Substitutions in a minibinder against a gamma-glutamylcyclotransferase AIG2-like protein

The most distinctive feature of the site was a glutamate in the middle of a target strand, the only acidic side chain in that stretch. The target was the gamma-glutamylcyclotransferase AIG2-like domain-containing protein from Dothideomycetes, and the binder was a 93-residue minibinder. All structures and binding effects described here were computed; none was measured.

Target sequence: MASYALSIAVFGDGEDPNHRSHWGFLTFMPGSSVGNLLQVQLLSLRGLVYQYEYLTGQPLDSQSCEGRVLLGYIDTSKYHQVVKIISEEPAPRNNRDRCQDWILECVIGLEAEELLPPGTSDWIQDIIGKPSKDVATAVGARWTPNRR

Starting binder sequence: RFLGYELDKDSDFPLADKNGNPIENPPSYTFYFEDKDGNLHRLRIPAPEELSEEDIEKIKSSPDPSDAQVVLSEIEKRFEDNGVQIKPSSLAQ

This is the structural model for those sequences.
């Protein structure tokens, strides 16, 4: 039956250790040219305050996106549950956590509800902070690079 | 709970109609909700034309922010089913 692909979109190469890549969830029906972007955006550097946003109509191959990491497939009947878990994860505001940390917490929540395979959060944790080229190497076949 | 929305009538989002003709300055809506913990959620949808009163009311009356997100995605799918296209190269920075 129809399923959404759930991926992490990686924005920016992350080569500067002071400017890690931005991550956001990208959900899309396979074959579509667009998807939904579920992410936290930095509102204030003072306190590292983020705000959750849900953006429809997002192109899968935007120029700033280096690529994406496939997490799994979500049956359409469970999409609302996935959105609820992701959007209810508190956006960072503790002067420490950033978007990638928020992504990990969401993955942990999804895994706990058996919406992602066991072990997903473990390997996501292992790639936090890496430049996009190292992410691609670490996740192998899960990586879809953006066309140049 | 719904807090309000903004309409950008002059967005530069790269939409095309079913015939491949560019849609000039498609409207883009941003809907604001507050969750049960007081956190602001920002939900955005680019559209080929201004949303109907029915669509806006459906979004505004959503019981919580996650319902509103699903409603937005259903509206976007309807645009896609009617042939609205994204031109990926137009979003290049």
């Amino acid at each position: 039956m129809a399923s959404y692909a759930l991926s992490i979109a990686v924005f920016g190469d992350g080569e500067d250790p002071n400017h890690r890549s931005h991550w956001g969830f990208l959900t899309f029906m396979p074959g579509s040219s667009v998807g939904n972007l579920l992410q936290v955006q930095l509102l204030s550097l003072r306190g590292l305050v983020y705000q959750y946003e849900y953006l429809t109509g997002q192109p899968l191959d935007s120029q700033s996106c280096e690529g994406r990491v496939l997490l799994g497939y979500i049956d359409t009947s469970k999409y609302h549950q996935v959105v609820k878990i992701i959007s209810e994860e508190p956006a960072p505001r503790n002067n420490r956590d950033r978007c990638q940390d928020w992504i990990l917490e969401c993955v942990i929540g999804l895994e706990a509800e058996e919406l992602l395979p066991p072990g997903t959060s473990d390997w996501i944790q292992d790639i936090i902070g890496k430049p996009s080229k190292d992410v691609a190497t670490a996740v192998g076949a899960r990586w879809t690079p953006n066309r140049r | 709970r719904f807090l309000g929305y903004e309409l950008d009538k002059d967005s530069d989002f790269p939409l095309a109609d079913k015939n491949g003709n560019p849609i000039e300055n498609p409207p883009s809506y941003t809907f604001y909700f507050e969750d049960k913990d007081g956190n602001l959620h920002r939900l955005r949808i680019p559209a080929p034309e201004e949303l109907s009163e029915e669509d806006i009311e459906k979004i505004k009356s959503s019981p919580d922010p996650s319902d509103a997100q699903v409603v937005l995605s259903e509206i976007e799918k309807r645009f896609e089913d009617n042939g609205v296209q994204i031109k990926p190269s137009s979003l290049a920075q």

The glutamate was target Glu53, in the strand Gln51 to Leu55. In the starting model, strand 3 of the binder ran alongside it, pairing backbone to backbone through Arg42 and Arg44, and the Arg42 side chain formed a salt bridge with Glu53. Helix 2 of the binder covered target His80, Val83 and Lys84 and reached Asn36, Tyr54 and Thr56. A binder loop near residue 86 rested on target Val34. Each variant below was compared with the incumbent, the best design up to that point.

1. The first variant combined p.Pro14Glu and p.Ala16Leu, both in a binder loop. Neither original residue had a steady contact with the target. The variant ranked higher than the starting design and became the incumbent. Glu14 and Leu16 did not touch the target either. Elsewhere, Arg42 now packed on target Gln51 and Pro46 on Gly57, but the contacts do not show how the loop substitutions would have caused this.

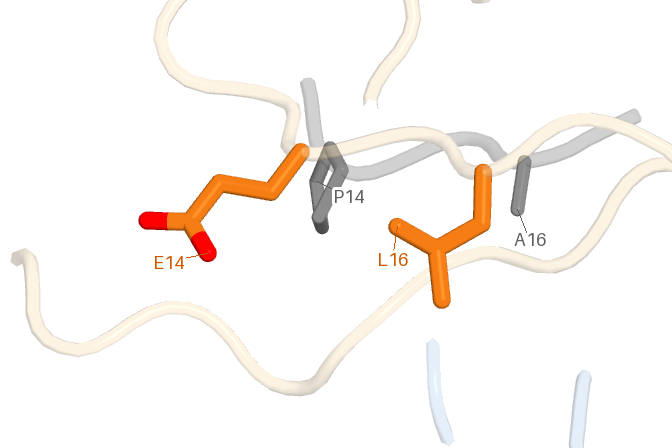
p.Pro14Glu and p.Ala16Leu, with the old side chains in gray and the new ones in orange; no target residue, which would be blue, is close enough to be drawn. Only one of the repeated predictions is pictured each time, with dashes for its possible hydrogen bonds; the text goes by what most predictions agree on, which may be fewer bonds.

2. Two strand 3 leucines were replaced together, p.Leu40Gln and p.Leu43Ile. Leu40 had packed on target Gln51, while Leu43 had made only slight contact with Tyr54. The pair was predicted to be very harmful, and the incumbent stayed. The model no longer placed the binder with confidence, so there were no new contacts to read. Exchanging a greasy side chain for a polar amide at position 40 may have contributed, but the two effects cannot be separated.

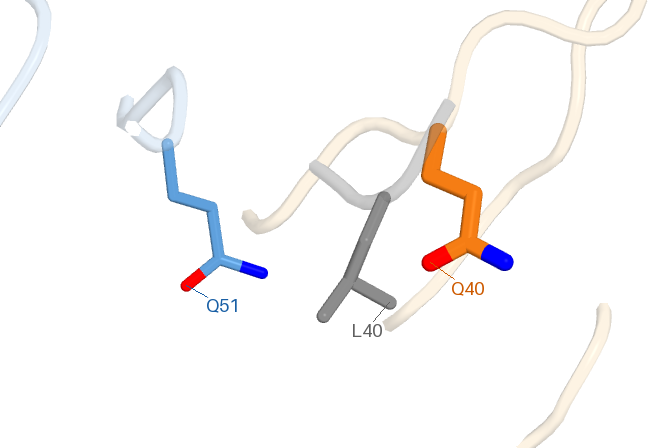
p.Leu40Gln beside target Gln51.

3. This variant carried p.Arg42Met in strand 3 and p.Ser66Glu in helix 2. Arg42 had packed on target Gln51 and Glu53, formed the salt bridge with Glu53, and paired through its backbone with Tyr52 and Tyr54. Ser66 had hydrogen-bonded to His80 and packed on His80 and Lys84. The variant ranked far lower and was not carried forward. Confidence in the docked arrangement was lost. Methionine has no charge to offer Glu53, a plausible part of the cause, though Glu66 may have shared in it.

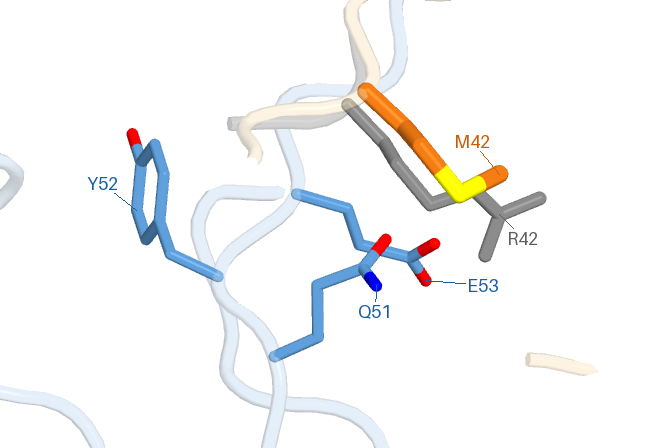
p.Arg42Met near target Gln51, Tyr52 and Glu53.

4. Position 66 was changed again, as p.Ser66Ala, together with p.Ile86Val in the loop after helix 2. Ser66 had the His80 and Lys84 contacts just described; Ile86 had packed on target Val34 and Gly57. The variant was predicted to bind more tightly and became the incumbent. Ala66 gave up the hydrogen bond but still packed on His80 and Lys84, and Val86 rested on Val34 and Pro59. The binder's His41 side chain also gained a hydrogen bond to the backbone of Ser87. The serine's hydrogen bond was perhaps worth little here, although the credit belongs to the pair.

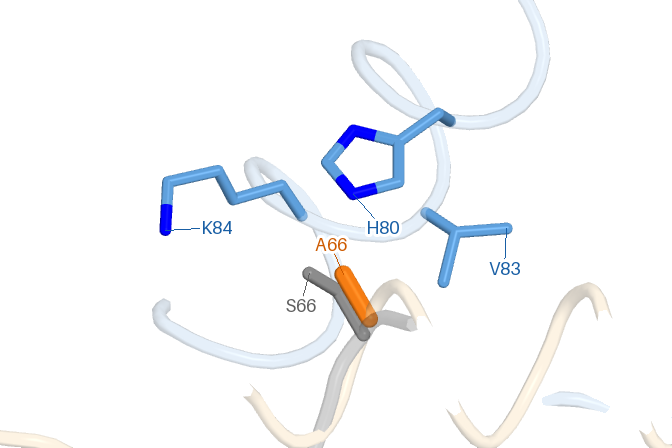
p.Ser66Ala near target His80, Val83 and Lys84.

5. The next variant joined p.Arg42Asn to p.Leu72Asn. Arg42 still held the salt bridge with target Glu53 and its strand pairing, whereas Leu72, in helix 2, had only brushed Thr56. The combination was predicted to bind much more weakly, and the incumbent stood. Once more no trustworthy arrangement remained. Asparagine is shorter than arginine and uncharged, so it could not replace the pairing with Glu53. The loss of a greasy residue at position 72 may also have mattered.

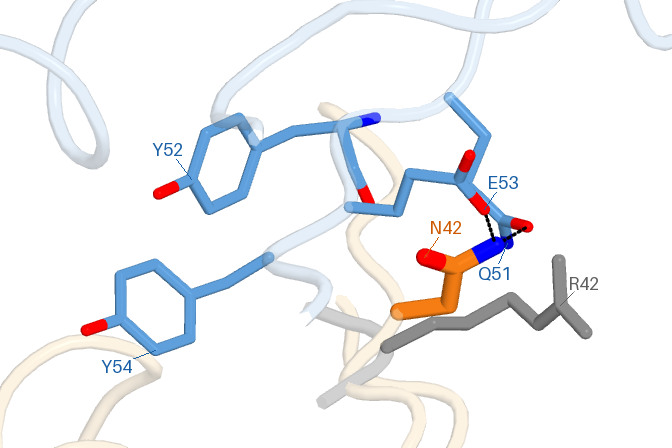
p.Arg42Asn near target Gln51, Tyr52, Glu53 and Tyr54.

6. A single substitution, p.Ser62Ala, was made in a binder loop where the serine had no steady contact with the target. It was predicted to be harmless, ranking level with the incumbent, which was kept. Ala62 had no steady contact either, which fits a position outside the interface.

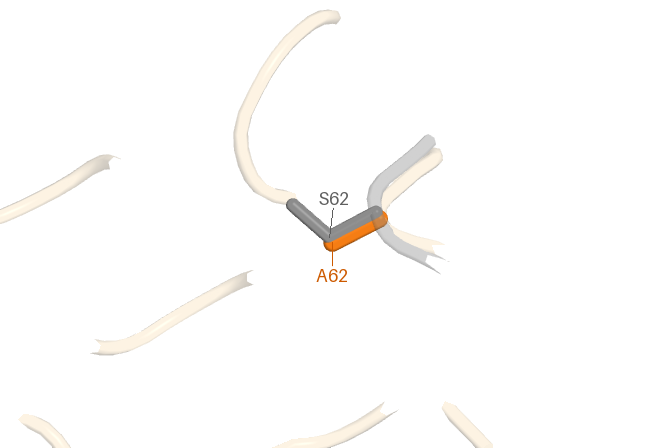
p.Ser62Ala, with no target residue close enough to be drawn.

7. Another single substitution, p.Glu80Leu, lay in helix 2. Glu80 had hydrogen-bonded to target Ser32. The variant was predicted to be helpful and became the incumbent. Leu80 lost that hydrogen bond and packed on Val34 instead. A greasy side chain probably suited the neighboring valine better than a charged one, and with no other substitution present, the gain can be assigned to this position.

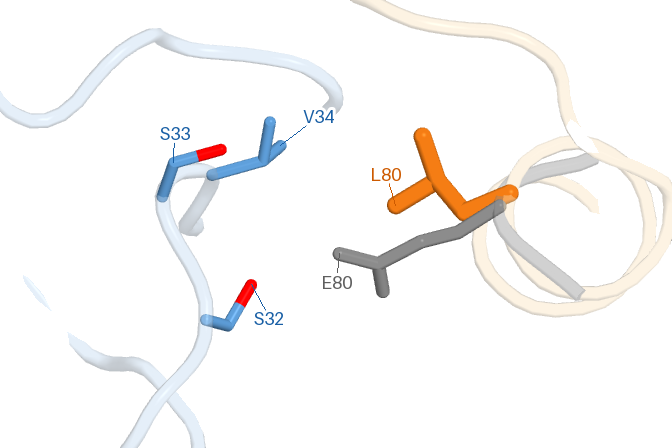
p.Glu80Leu near target Ser32, Ser33 and Val34.

8. The loop substitution p.Asp64Glu was tested alone. Asp64 had formed a salt bridge with target Lys84. The variant ranked about equal to the incumbent, which was retained. Glu64 kept the salt bridge but also came close to target Glu88, a like charge. The longer acid therefore appeared to offer no net advantage.

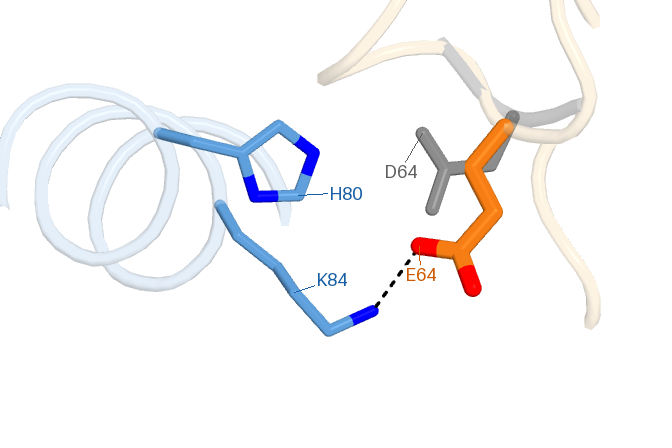
p.Asp64Glu near target His80 and Lys84.

9. Strand 3 was altered at two places, p.Leu40Asn and p.Arg44Glu. Leu40 had packed on target Gln51. Arg44 had bridged to Glu53, packed on Leu55, and paired through its backbone with Tyr54 and Thr56. The variant ranked lower, and the incumbent was kept. Asn40 made only slight contact with Gln51 and Tyr52. Glu44 preserved the backbone pairing and the Leu55 contact but not the salt bridge, as expected when a positive charge becomes negative opposite Glu53. Binder Glu76 also lost its contacts with Thr56 and Gly57. The harm cannot be assigned to one substitution.

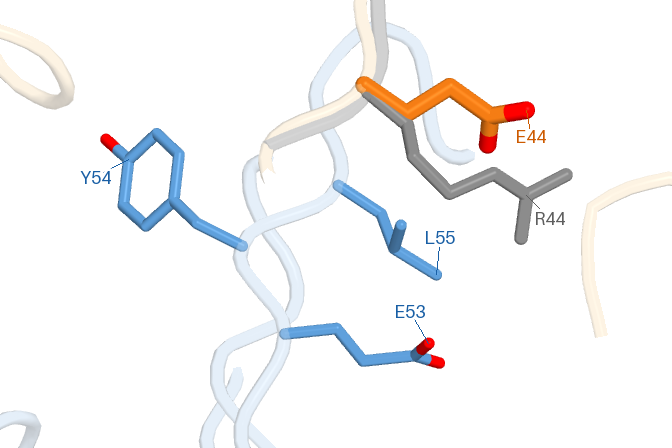
p.Arg44Glu near target Glu53, Tyr54 and Leu55.

10. Two acids in helix 2 were replaced by p.Asp67Ala and p.Glu76Asn. Asp67 had hydrogen-bonded to target His80; Glu76 had hydrogen-bonded to Thr56 and packed on Thr56 and Gly57. The pair made no clear difference to the ranking, and the incumbent remained. Ala67 only grazed His80, and Asn76 kept just its packing on Thr56. Binder Asp64 moved its contact from Lys84 to His80, which may have offset part of the loss.

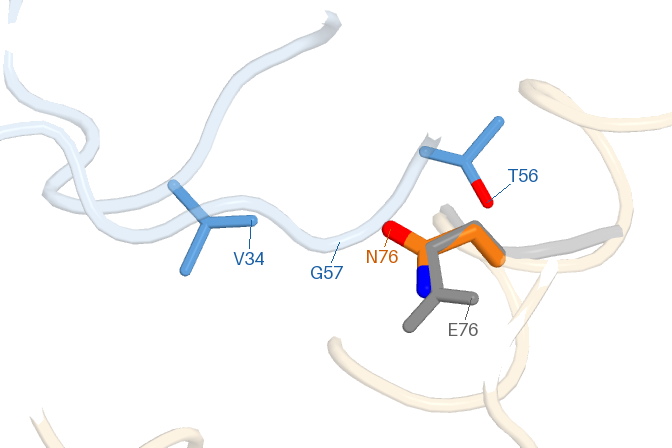
p.Glu76Asn near target Val34, Thr56 and Gly57.

11. This variant paired p.Asn39Asp in strand 3 with p.Asp67Glu in helix 2. Asn39 had been only marginally in contact with target Arg93, and Asp67 had hydrogen-bonded to His80. The variant was predicted to be neutral, so the incumbent stayed. Asp39 formed a new salt bridge with Arg93, but Glu67 scarcely met His80, and Asp64 exchanged its salt bridge with Lys84 for a hydrogen bond to His80. The gained and lost polar contacts may simply have balanced.

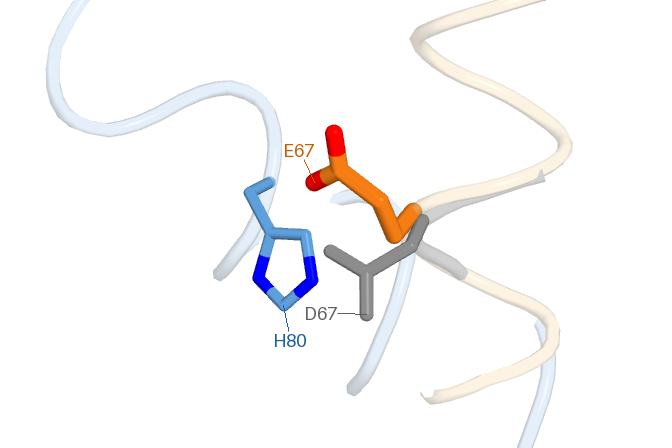
p.Asp67Glu near target His80.

12. Two tyrosines were introduced into strand 3, p.His41Tyr and p.Leu43Tyr. His41 had packed on target Tyr52 and Ser87, and Leu43 had lightly touched Tyr54. The variant ranked far lower and was dropped. No reliable placement of the binder survived. Added bulk may have disturbed the strand, but this variant alone does not show which tyrosine was responsible.

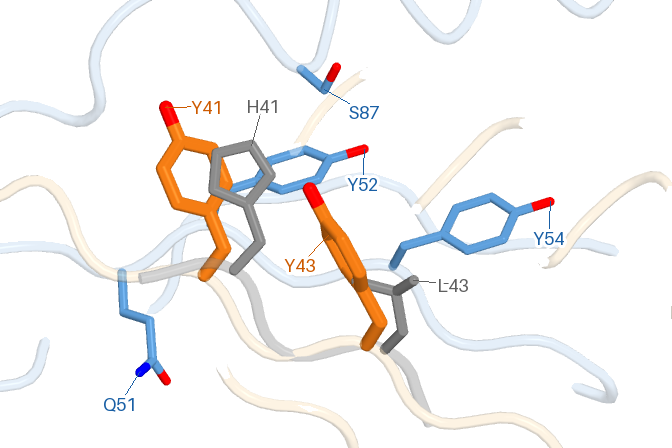
p.His41Tyr and p.Leu43Tyr near target Gln51, Tyr52, Tyr54 and Ser87.

13. At the end of the strand 3 contacts, p.Pro46Ala was made alone. Pro46 had packed on target Thr56 and Gly57. The substitution was predicted to be harmful, and the incumbent was kept. Ala46 retained only a slight contact with Thr56, and binder Glu76 no longer packed on Gly57. The smaller side chain probably left this corner less well filled.

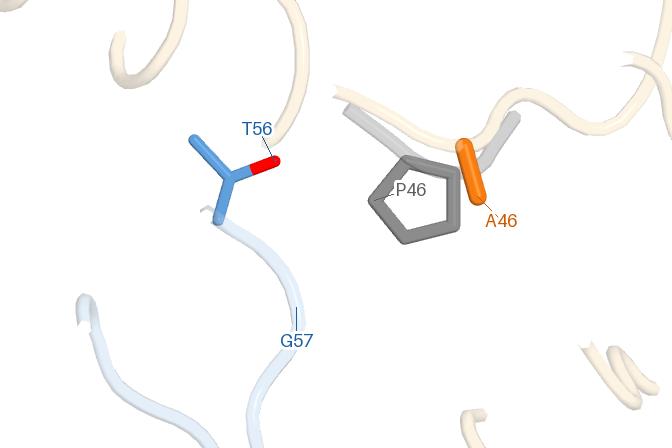
p.Pro46Ala near target Thr56 and Gly57.

14. The substitution p.His41Tyr returned, now with p.Gln93Val at the binder's C-terminal end. His41 had packed on target Tyr52 and Ser87, and Gln93 on Phe11. The variant was predicted to bind about as tightly as the incumbent, which stayed. Tyr41 kept both contacts, one aromatic ring replacing another, while Val93 lost Phe11 and only skimmed Ser64. Since Tyr41 was tolerated here, suspicion for the earlier double-tyrosine failure shifts toward Tyr43, without proof.

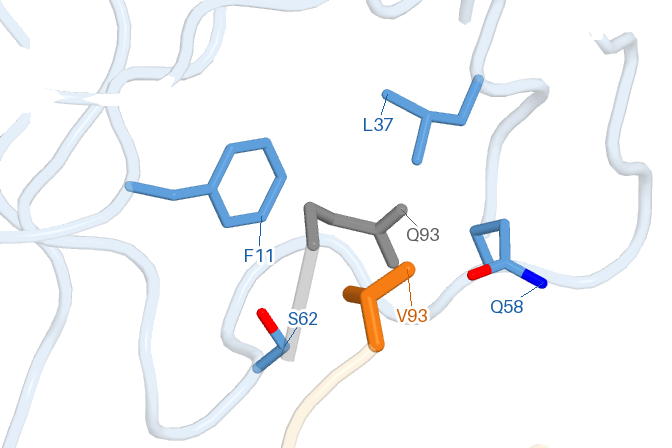
p.Gln93Val near target Phe11, Leu37, Gln58 and Ser62, with the old binder laid onto the new pose.

15. Helix 2 received p.Ala66Lys and p.Glu76Ala. Ala66 had packed on target His80 and Lys84; Glu76 had hydrogen-bonded to Thr56 and packed on Thr56 and Gly57. The variant was predicted to be strongly harmful, leaving the incumbent in place. Lys66 still packed on His80 and Lys84, Ala76 kept only Thr56, and the Asp64 salt bridge with Lys84 disappeared. A second positive charge beside Lys84 may have been unfavorable, but the contacts do not fully explain so large a drop.

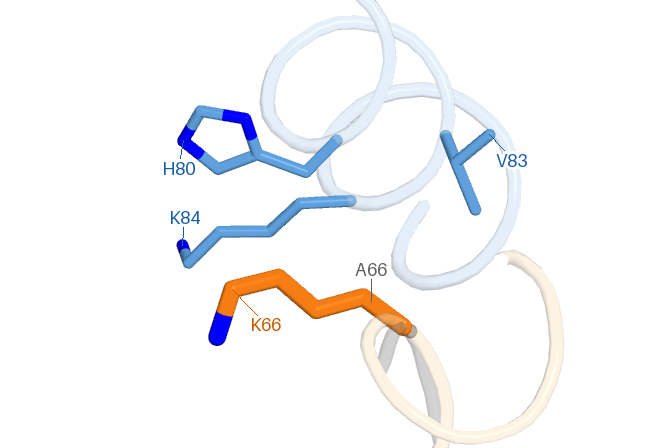
p.Ala66Lys near target His80, Val83 and Lys84.

The best design overall was therefore the one reached with p.Glu80Leu, which also carried p.Pro14Glu, p.Ala16Leu, p.Ser66Ala and p.Ile86Val. It ranked far higher than the starting design, and its interface was predicted with confidence.

Final binder sequence: RFLGYELDKDSDFELLDKNGNPIENPPSYTFYFEDKDGNLHRLRIPAPEELSEEDIEKIKSSPDPADAQVVLSEIEKRFLDNGVQVKPSSLAQ

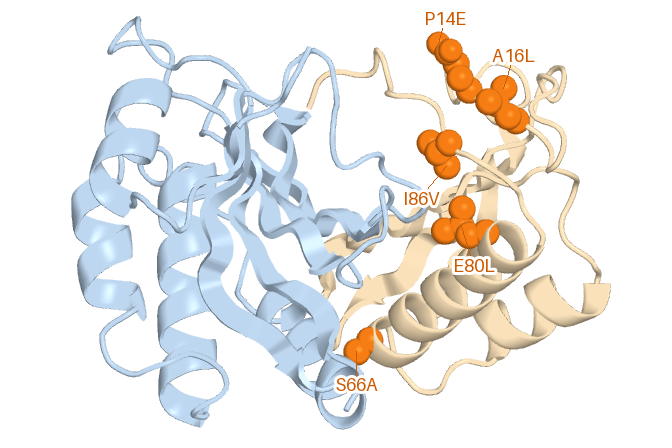
The whole final complex, with the target in pale blue, the binder in pale orange, and the side chains that differ from the start as orange spheres.

Taken together, the predictions favored a binder strand paired with target residues 52 to 56 and carrying positive charge opposite Glu53. Arginine at 42 and 44 met that need: both uncharged replacements at 42 and the acid at 44 ranked lower, though always alongside a second substitution. Leucine was the safer choice at 40, since both polar amides there appeared in weaker variants, again in pairs. Proline at 46 had firmer support, because alanine alone was harmful. Position 41 accepted histidine or tyrosine.

On helix 2, position 80 called for a greasy side chain against Val34, the clearest single gain. Position 66 favored small, uncharged alanine near His80 and Lys84; both charged replacements there came in much weaker pairs. An acid at 64 suited Lys84, with aspartate and glutamate equivalent. Positions 67 and 76 seemed more forgiving, although alanine at 76 occurred in a poor pair. Gln69, Val70 and Ser73 made contacts throughout the final interface but were never varied, so their importance remains untested. The predictions advised against removing the charge opposite Glu53, shrinking Pro46, or adding charge at 66.